The target was NADH-quinone reductase from Alteromonadales.

Target sequence: MNLYIESLEGGNYLASTGVGASRALVRDKSSQPKTFHCLNEIREHFDTQSFEHVWLRQNTPYEEMVGQTDHPGALELEIEL

Starting minibinder sequence: SRRRIRRLQRHHERRIRRRAKDPDKQREAIIIEKAIVKKFLRAGKSRRFTSRLVAAVLGRQFGLKQLSQ

Co-folded model of the target and the binder:
């Protein structure tokens, strides 16, 4: 099982868990997408749960600098929380 | 080239310092920098290219719109 983190504008994040394309978005008590204000908040949300991989997706105009992703306008990084 | 790298480093440091009031954001910047360095140096990109990418990513993270000027 993997953790997938997507960077939002303003330095916030969404988090999903799953395998490949089968992902479940973390939601709050009102069933709205839960917005995390930093990566440490995500780590605390999952506490001591282990993930095989943690991916961070940065949605940025880095195509002009890198021009190498299969997903134009996105940078995917493997991180350790 | 040393002068350009130093300018990027100083600019980067000022932006981190402004976010330093939030230790979670400071730790987050370190995590992101390590991940970028690992990915792109392993892919054979130069240290200069990788450093510029780190500065651009962290600039976006801290509300900077452009770092390459």
């Amino acid at each position: 099982m993997n953790l997938y983190i997507e960077s939002l504008e303003g330095g916030n994040y969404l988090a999903s868990t799953g395998v490949g394309a089968s992902r479940a978005l973390v939601r709050d008590k009102s069933s709205q997408p839960k917005t995390f204000h930093c990566l440490n908040e995500i780590r605390e949300h999952f506490d001591t749960q282990s993930f095989e991989h943690v991916w961070l997706r940065q949605n940025t105009p880095y195509e002009e600098m890198v021009g190498q992703t299969d997903h134009p306008g996105a940078l995917e990084l493997e991180i350790e929380l | 080239s040393r002068r350009r790298i130093r300018r990027l480093q100083r600019h980067h440091e000022r932006r981190i310092r402004r976010r330093a009031k939030d230790p979670d954001k400071q730790r987050e910047a370190i995590i992101i920098e390590k991940a970028i360095v690992k990915k792109f140096l392993r892919a054979g990109k130069s240290r200069r290219f990788t450093s510029r990418l780190v500065a651009a990513v962290l600039g976006r993270q801290f509300g900077l719109k452009q770092l390459s000027q």

All structures and binding effects described here were computed, and none was measured.

Trial 1 made E28M and A35Y in the binder's second helix and gave a poorer predicted binder than the start, which remained the incumbent. E28 had hydrogen-bonded to the target's Y13 and the backbone of its L39, whereas methionine only lay against target L39 and L56. Y35 kept alanine's contact with target L77 and added L75 and a bond to the E76 backbone. The binder also shifted, and its D24 and K25 lost bonds to the target, so the disturbed polar contacts may have outweighed the added packing.

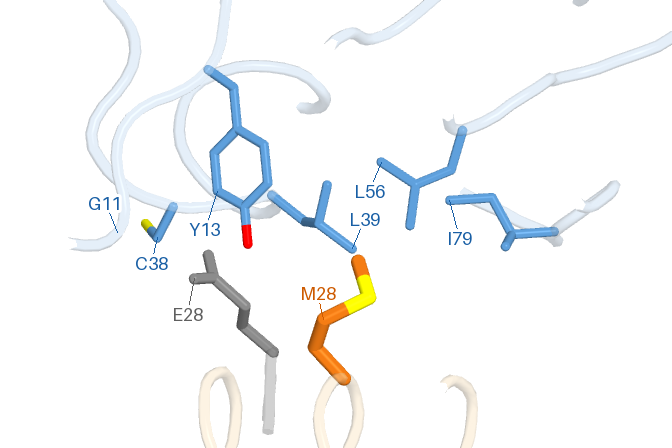
E28M is shown with the old side chain in gray, the new one in orange, and target residues including Y13, L39 and L56 in blue. These views use one predicted model apiece and draw its polar contacts as dashes; only those that persist from model to model count as bonds in the text.

Trial 2 combined F40M in the second helix with A56Y in the third, and was predicted to be highly advantageous. A56 had scarcely reached target M65, while the tyrosine ring rested against it. M40 gave up most of phenylalanine's contact with target L75, but binder K39 settled against L75 and L77. The larger side chain at 56 seemed the likelier source of the gain, although neither substitution was tested alone. Both were carried forward in the new incumbent.

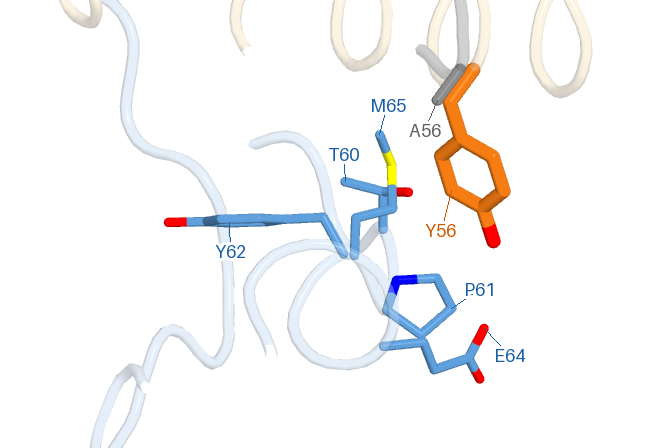
A56Y is shown with target T60, P61, Y62, E64 and M65.

In trial 3, R27L and I32H, both in the second helix, were strongly disfavored by the calculation. Leucine removed a positive charge from beside target R43, but also removed arginine's hydrogen bond to the target's L81 backbone. H32 stayed against target L56, as isoleucine had, and bonded to Y13 and Q58. Those bonds may not have repaid the cost of taking a polar ring out of water.

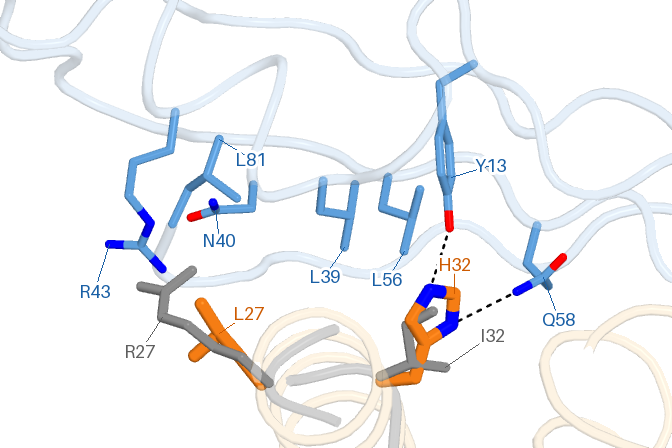
I32H and R27L are shown with target Y13, R43, L56, Q58 and L81.

Trial 4 placed F49I and Q61S in the third helix, and the result was far inferior by the score. F49 had only grazed target Y62, M65 and V66, and isoleucine made no lasting contact. Serine, probably too short to span the gap, lost the hydrogen bond from Q61 to target Y13. The binder moved on the target, making some new contacts while its I36 left target L75 and its R60 left target P61.

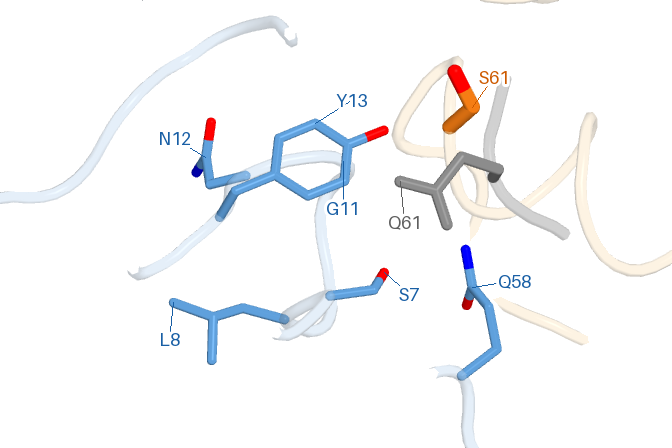
Q61S is shown with target S7, G11, Y13 and Q58.

The third-helix substitutions of trial 5, F49P and L53V, were predicted to be severely damaging. L53 had spanned target Y62 and M65, but the shorter valine reached only Y62. P49 merely brushed target E64, and binder R60 again parted from target P61. Proline lacks the backbone NH used in helical hydrogen bonding, and valine forms helices less readily than leucine, so the helix itself may also have suffered.

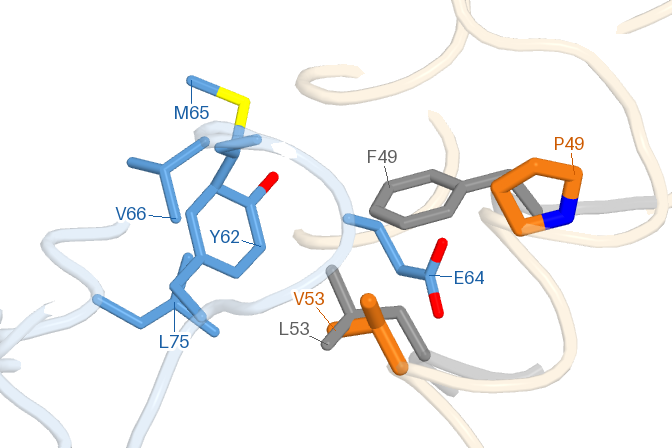
L53V and F49P are shown with target Y62, E64, M65 and V66.

Trial 6 introduced Y56E and V57E side by side in the third helix and was predicted to be deleterious. E56 still lay against target M65. E57 turned valine's faint contacts with target Q58 and T60 into closer packing, reached L75 and hydrogen-bonded to T60. The contacts alone did not explain the decline, though partly burying adjacent carboxylates could have been costly.

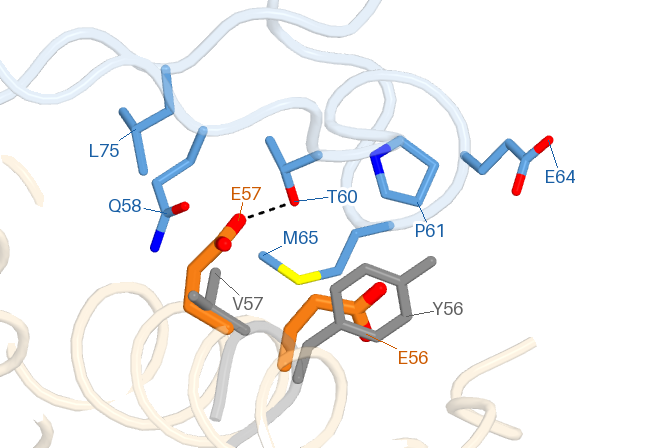
Y56E and V57E are shown with target Q58, T60, M65 and L75.

With K25Q and E28R in the second helix, trial 7 produced a much poorer predicted binder. In the incumbent, K25 bonded to the backbone of target H37, and E28 to target Y13 and the L39 backbone. The variant could not be placed reliably on the target, leaving its contacts unknown. Arginine is long and positive and cannot accept hydrogen bonds as a carboxylate does, which plausibly made it a poor fit there.

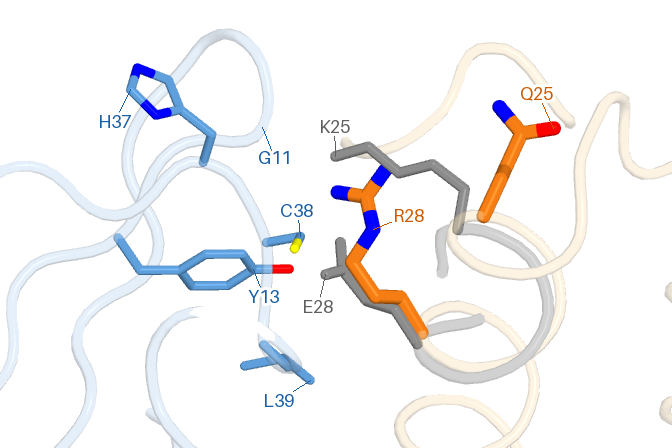
E28R and K25Q are shown with target Y13, H37, C38 and L39.

Trial 8 changed neighboring isoleucines of the second helix through I31N and I32Y, and was heavily disfavored by the calculation. I31 had covered the target's hydrophobic L39 and I79, and asparagine traded this for a bond to the target's E80 backbone. Y32 retained target L56, added L39 and Q58, and bonded to Y13. Binder D24 and I36 both lost contacts, suggesting that the new polarity or bulk unsettled the helix along its length.

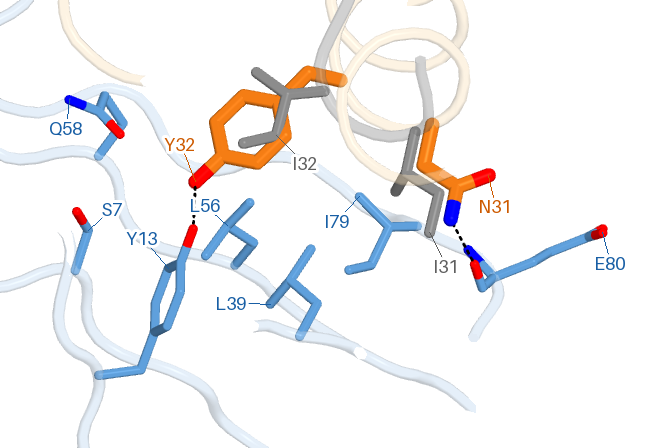
I32Y and I31N are shown with target Y13, L39, L56, Q58, I79 and E80.

In trial 9, K39I and M40W, farther along the second helix, were predicted to be strongly deleterious. K39 had lain across target L75 and L77 while bonding to the E76 backbone, and isoleucine kept only glancing contacts. W40 engaged target Y62, L75 and L77, far more than methionine had, but binder A35 and I36 came away from those leucines. The large ring may have gained its contacts at its neighbors' expense, on top of the lost lysine bond.

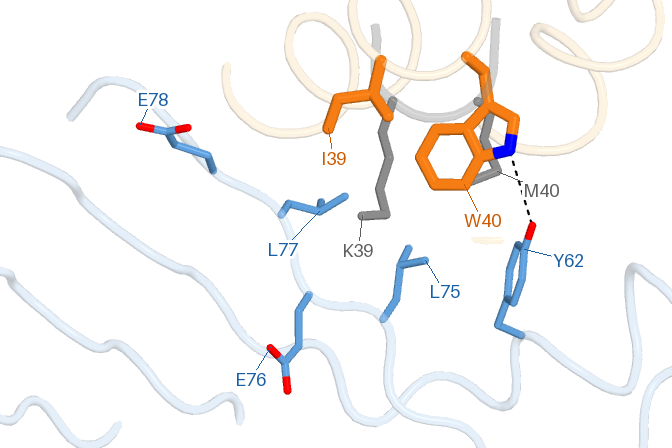
K39I and M40W are shown with target Y62, L75, E76 and L77.

Trial 10 paired E28T with A35I in the second helix and was inferior by the score. Threonine preserved the bond to the target's L39 backbone but lost the one to Y13. I35 extended beyond target L77 to I79, while binder I31 lost its own contact with I79, so the extra bulk seemed only to redistribute the packing. Binder K39 also lost its bond to the target's E76 backbone.

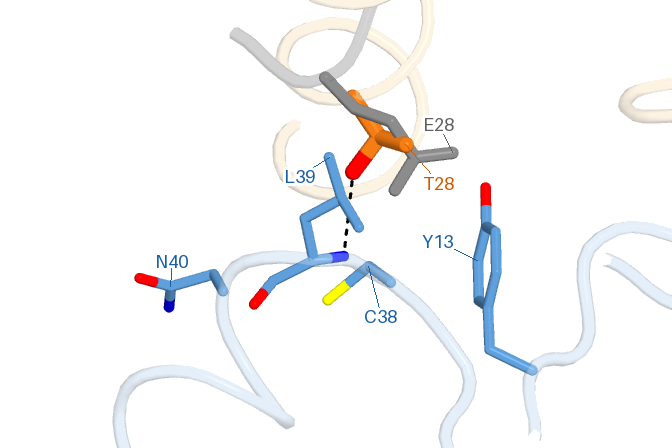
E28T is shown with target Y13, C38, L39 and N40.

R27T accompanied A35I in trial 11, and this second-helix pair was predicted to be very damaging. Threonine had no stable contact with the target, so relief from the like charge of target R43 again came without the bond to the L81 backbone. I35 once more reached target I79 as binder I31 let go of it. The repetition suggested that a large residue at 35 competed with I31 for the same surface.

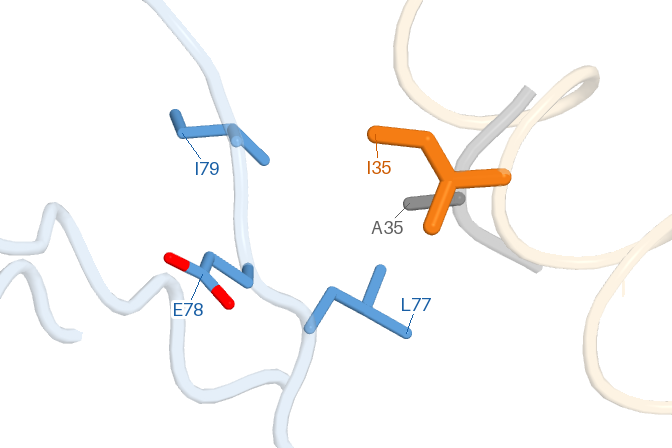
A35I is shown with target L77, E78 and I79.

Trial 12 replaced two second-helix lysines through K25Q and K39M, yielding a far poorer predicted binder. Q25 lost the bond to the target's H37 backbone and found no other partner. M39 reproduced lysine's packing against target L75 and L77 but could not bond to the E76 backbone. With other contacts unchanged, the result pointed to the lysine amino groups, through their bonds or their charge, without showing which mattered more.

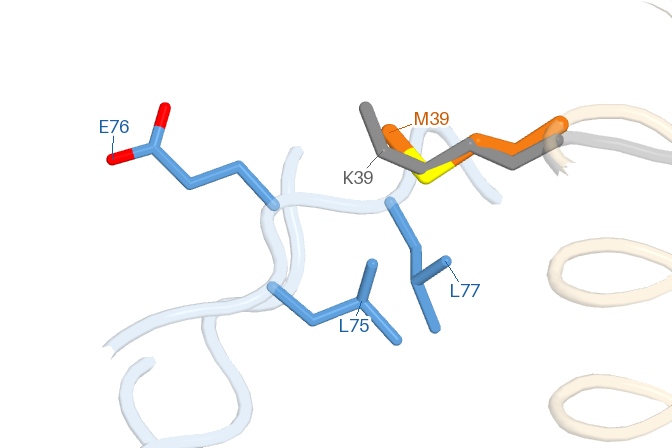
K39M is shown with target L75, E76 and L77.

Trial 13, with E28Y in the second helix and Y56F in the third, was disfavored by the calculation. Y28 bonded to target R43 and the L81 backbone in place of glutamate's partners, Y13 and the L39 backbone. F56, lacking the hydroxyl, sat against target P61 instead of M65, and binder R60 lost its contact with that proline. The relocated contacts apparently did not make up for the original ones.

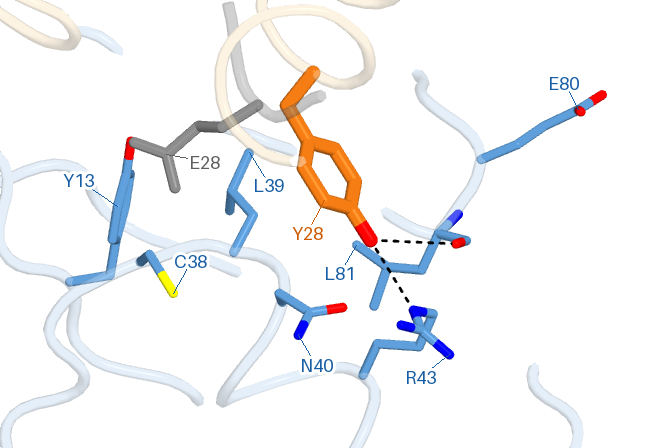
E28Y is shown with target Y13, L39, N40, R43 and L81.

In trial 14, the second-helix substitutions E28L and I31A were markedly inferior by the score. L28 touched target L39, N40 and L81, but its hydrocarbon side chain could make none of glutamate's hydrogen bonds. A31 no longer reached target L39 and I79. Binder D24 gained a salt bridge to target R43 while losing its C38 contact and N40 bond. Removing both polar and hydrophobic contacts around target L39 probably accounted for the large drop.

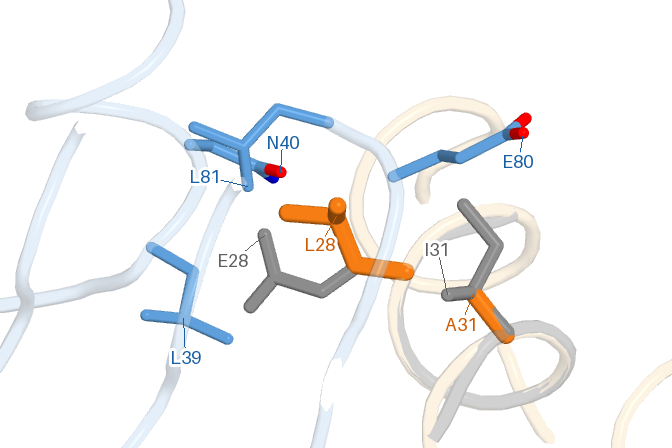
E28L and I31A are shown with target L39, N40, E80 and L81, with the old binder superimposed on the new pose.

Trial 15 made R27H in the second helix and Q61F in the third, and was predicted to be highly deleterious. H27 hydrogen-bonded to target R43, replacing a like-charge pairing, but lacked the bond to the L81 backbone. F61 lay against target E9 and T60 and formed a main-chain bond with G11, while glutamine's bond to Y13 disappeared. Binder R60 also left target P61. The lost interactions may have mattered more, but such mixed changes gave no clear explanation.

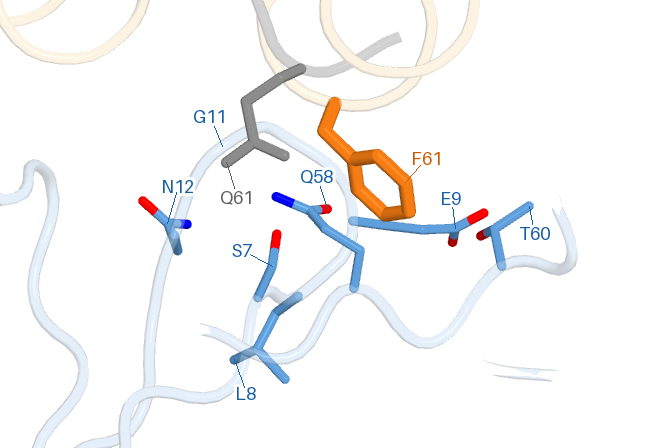
Q61F is shown with target S7, E9, G11 and T60.

E28D in the second helix and R60L in the third made trial 16 a much poorer predicted binder. Aspartate kept glutamate's bonds to target Y13 and the L39 backbone, although nearby binder D24 lost hold of target N40. R60 had formed a salt bridge with target E9 and leaned on P61, whereas leucine had no persistent partner. The contacts therefore cast more suspicion on R60L.

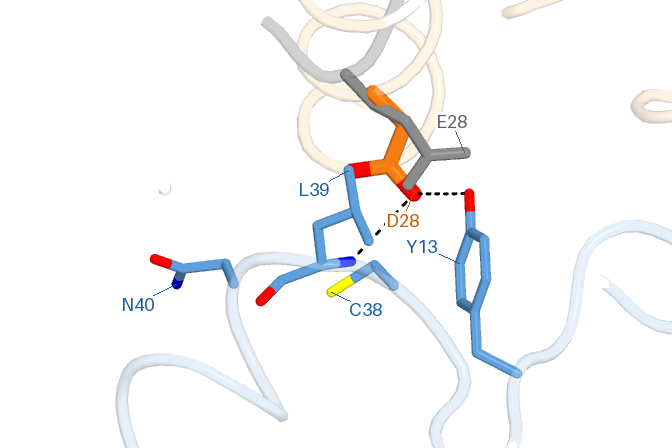
E28D is shown with target Y13, C38, L39 and N40.

Trial 17 combined E28D with M40F in the second helix and was predicted to be beneficial. D28 again preserved the carboxylate's hydrogen bonds, and F40 restored the starting residue and its contact with target L75. Binder D24 lost target N40 and binder K39 lost target L75, evidently at an acceptable cost. The gain could not be assigned to either substitution, but it strengthened the case against R60L in the previous trial. The variant became the incumbent, carrying D28, F40 and Y56.

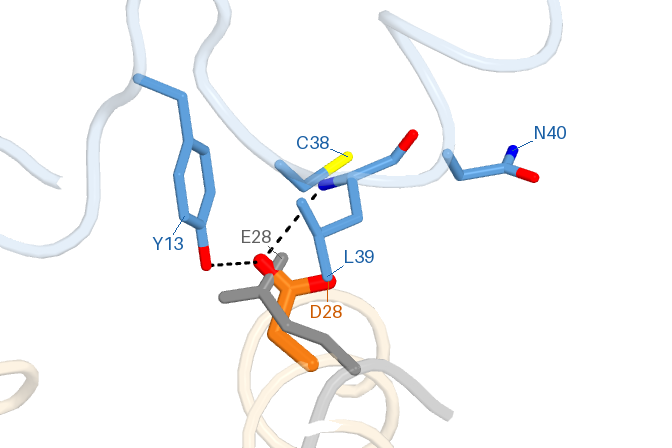
E28D is shown beside the target's Y13, C38, L39 and N40.

In trial 18, A55V and Y56R in the third helix were strongly disfavored by the calculation. Neither residue at 55 made sustained contact with the target. In this incumbent, Y56 lay against target T60 and P61 and bonded to the P61 backbone, while arginine only skimmed target E64. Losing the tyrosine's fit on that loop was the more direct explanation, though valine could also have weakened the helix.

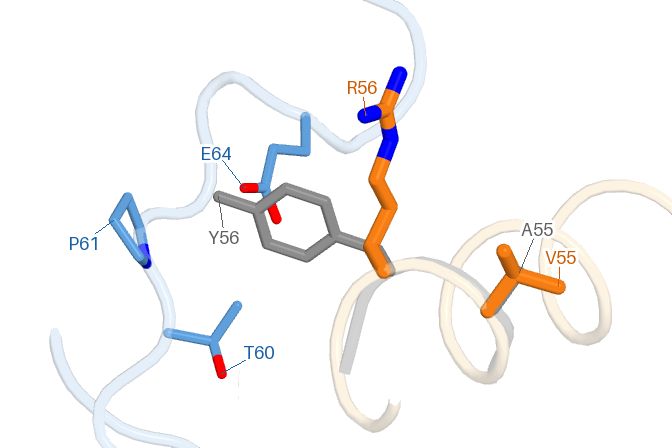
Y56R and A55V are shown with target T60, P61 and E64.

Trial 19 joined K39I in the second helix to F62R in the third and was predicted to be damaging. I39 touched target L77 but gave up the bond to the E76 backbone, as every replacement of this lysine had. F62 had made light contact with target G11 and Y13, which arginine did not maintain, and binder I36 lost target L75. The missing backbone bond was again a plausible contributor.

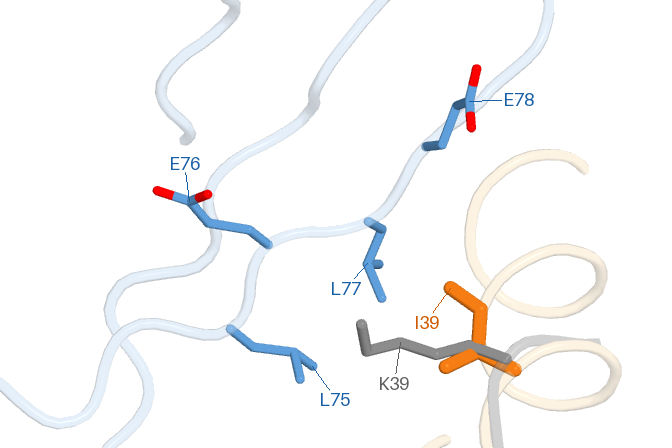
K39I is shown with target L75, E76, L77 and E78.

The best design overall was that of trial 17, a far better predicted binder than the start, with a confidently modelled interface. Because position 40 had returned to phenylalanine, it differed from the start only by E28D and A56Y.

Final sequence: SRRRIRRLQRHHERRIRRRAKDPDKQRDAIIIEKAIVKKFLRAGKSRRFTSRLVAYVLGRQFGLKQLSQ

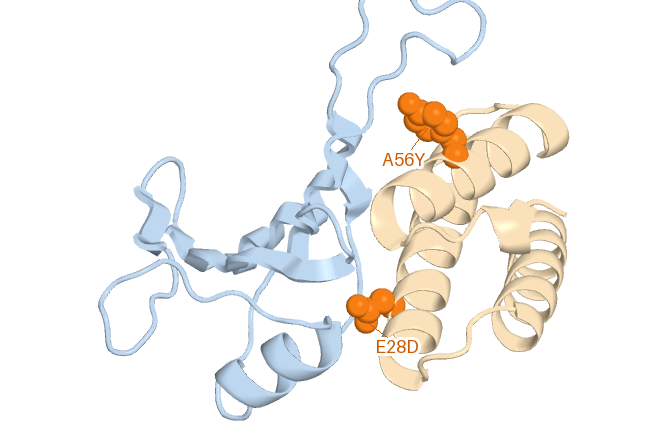
The whole final complex is shown with the target in pale blue, the binder in pale orange, and the side chains changed by E28D and A56Y as orange spheres.

Taken together, the predictions favored a hydrophobic binder face bordered by specific hydrogen bonds, though the paired substitutions left each position's role an inference. On the second helix, they favored a carboxylate at 28 to bond with target Y13 and the L39 backbone, and lysines at 25 and 39 to reach the target backbone at H37 and E76. The nonpolar face consisted of isoleucines at 31, 32 and 36, a small alanine at 35 and phenylalanine at 40, covering target L39, L56, L75, L77 and I79. On the third helix, they favored F49 and L53 against the target's Y62 and M65 patch, tyrosine at 56 on the target loop around P61, valine at 57, arginine at 60 near target E9 and P61, and glutamine at 61 within bonding reach of target S7 or Y13.

The calculation disfavored variants that removed the acid at binder position 28, replaced those lysines or R60, shortened I31 or L53, enlarged position 35, put a polar ring at 32 or a charge at 56, or placed proline in the third helix. Every variant that replaced binder R27 also fared much worse, despite that residue's closeness to target R43. New contacts were generally a poor trade in these predictions when they displaced established hydrogen bonds or a neighbor's packing.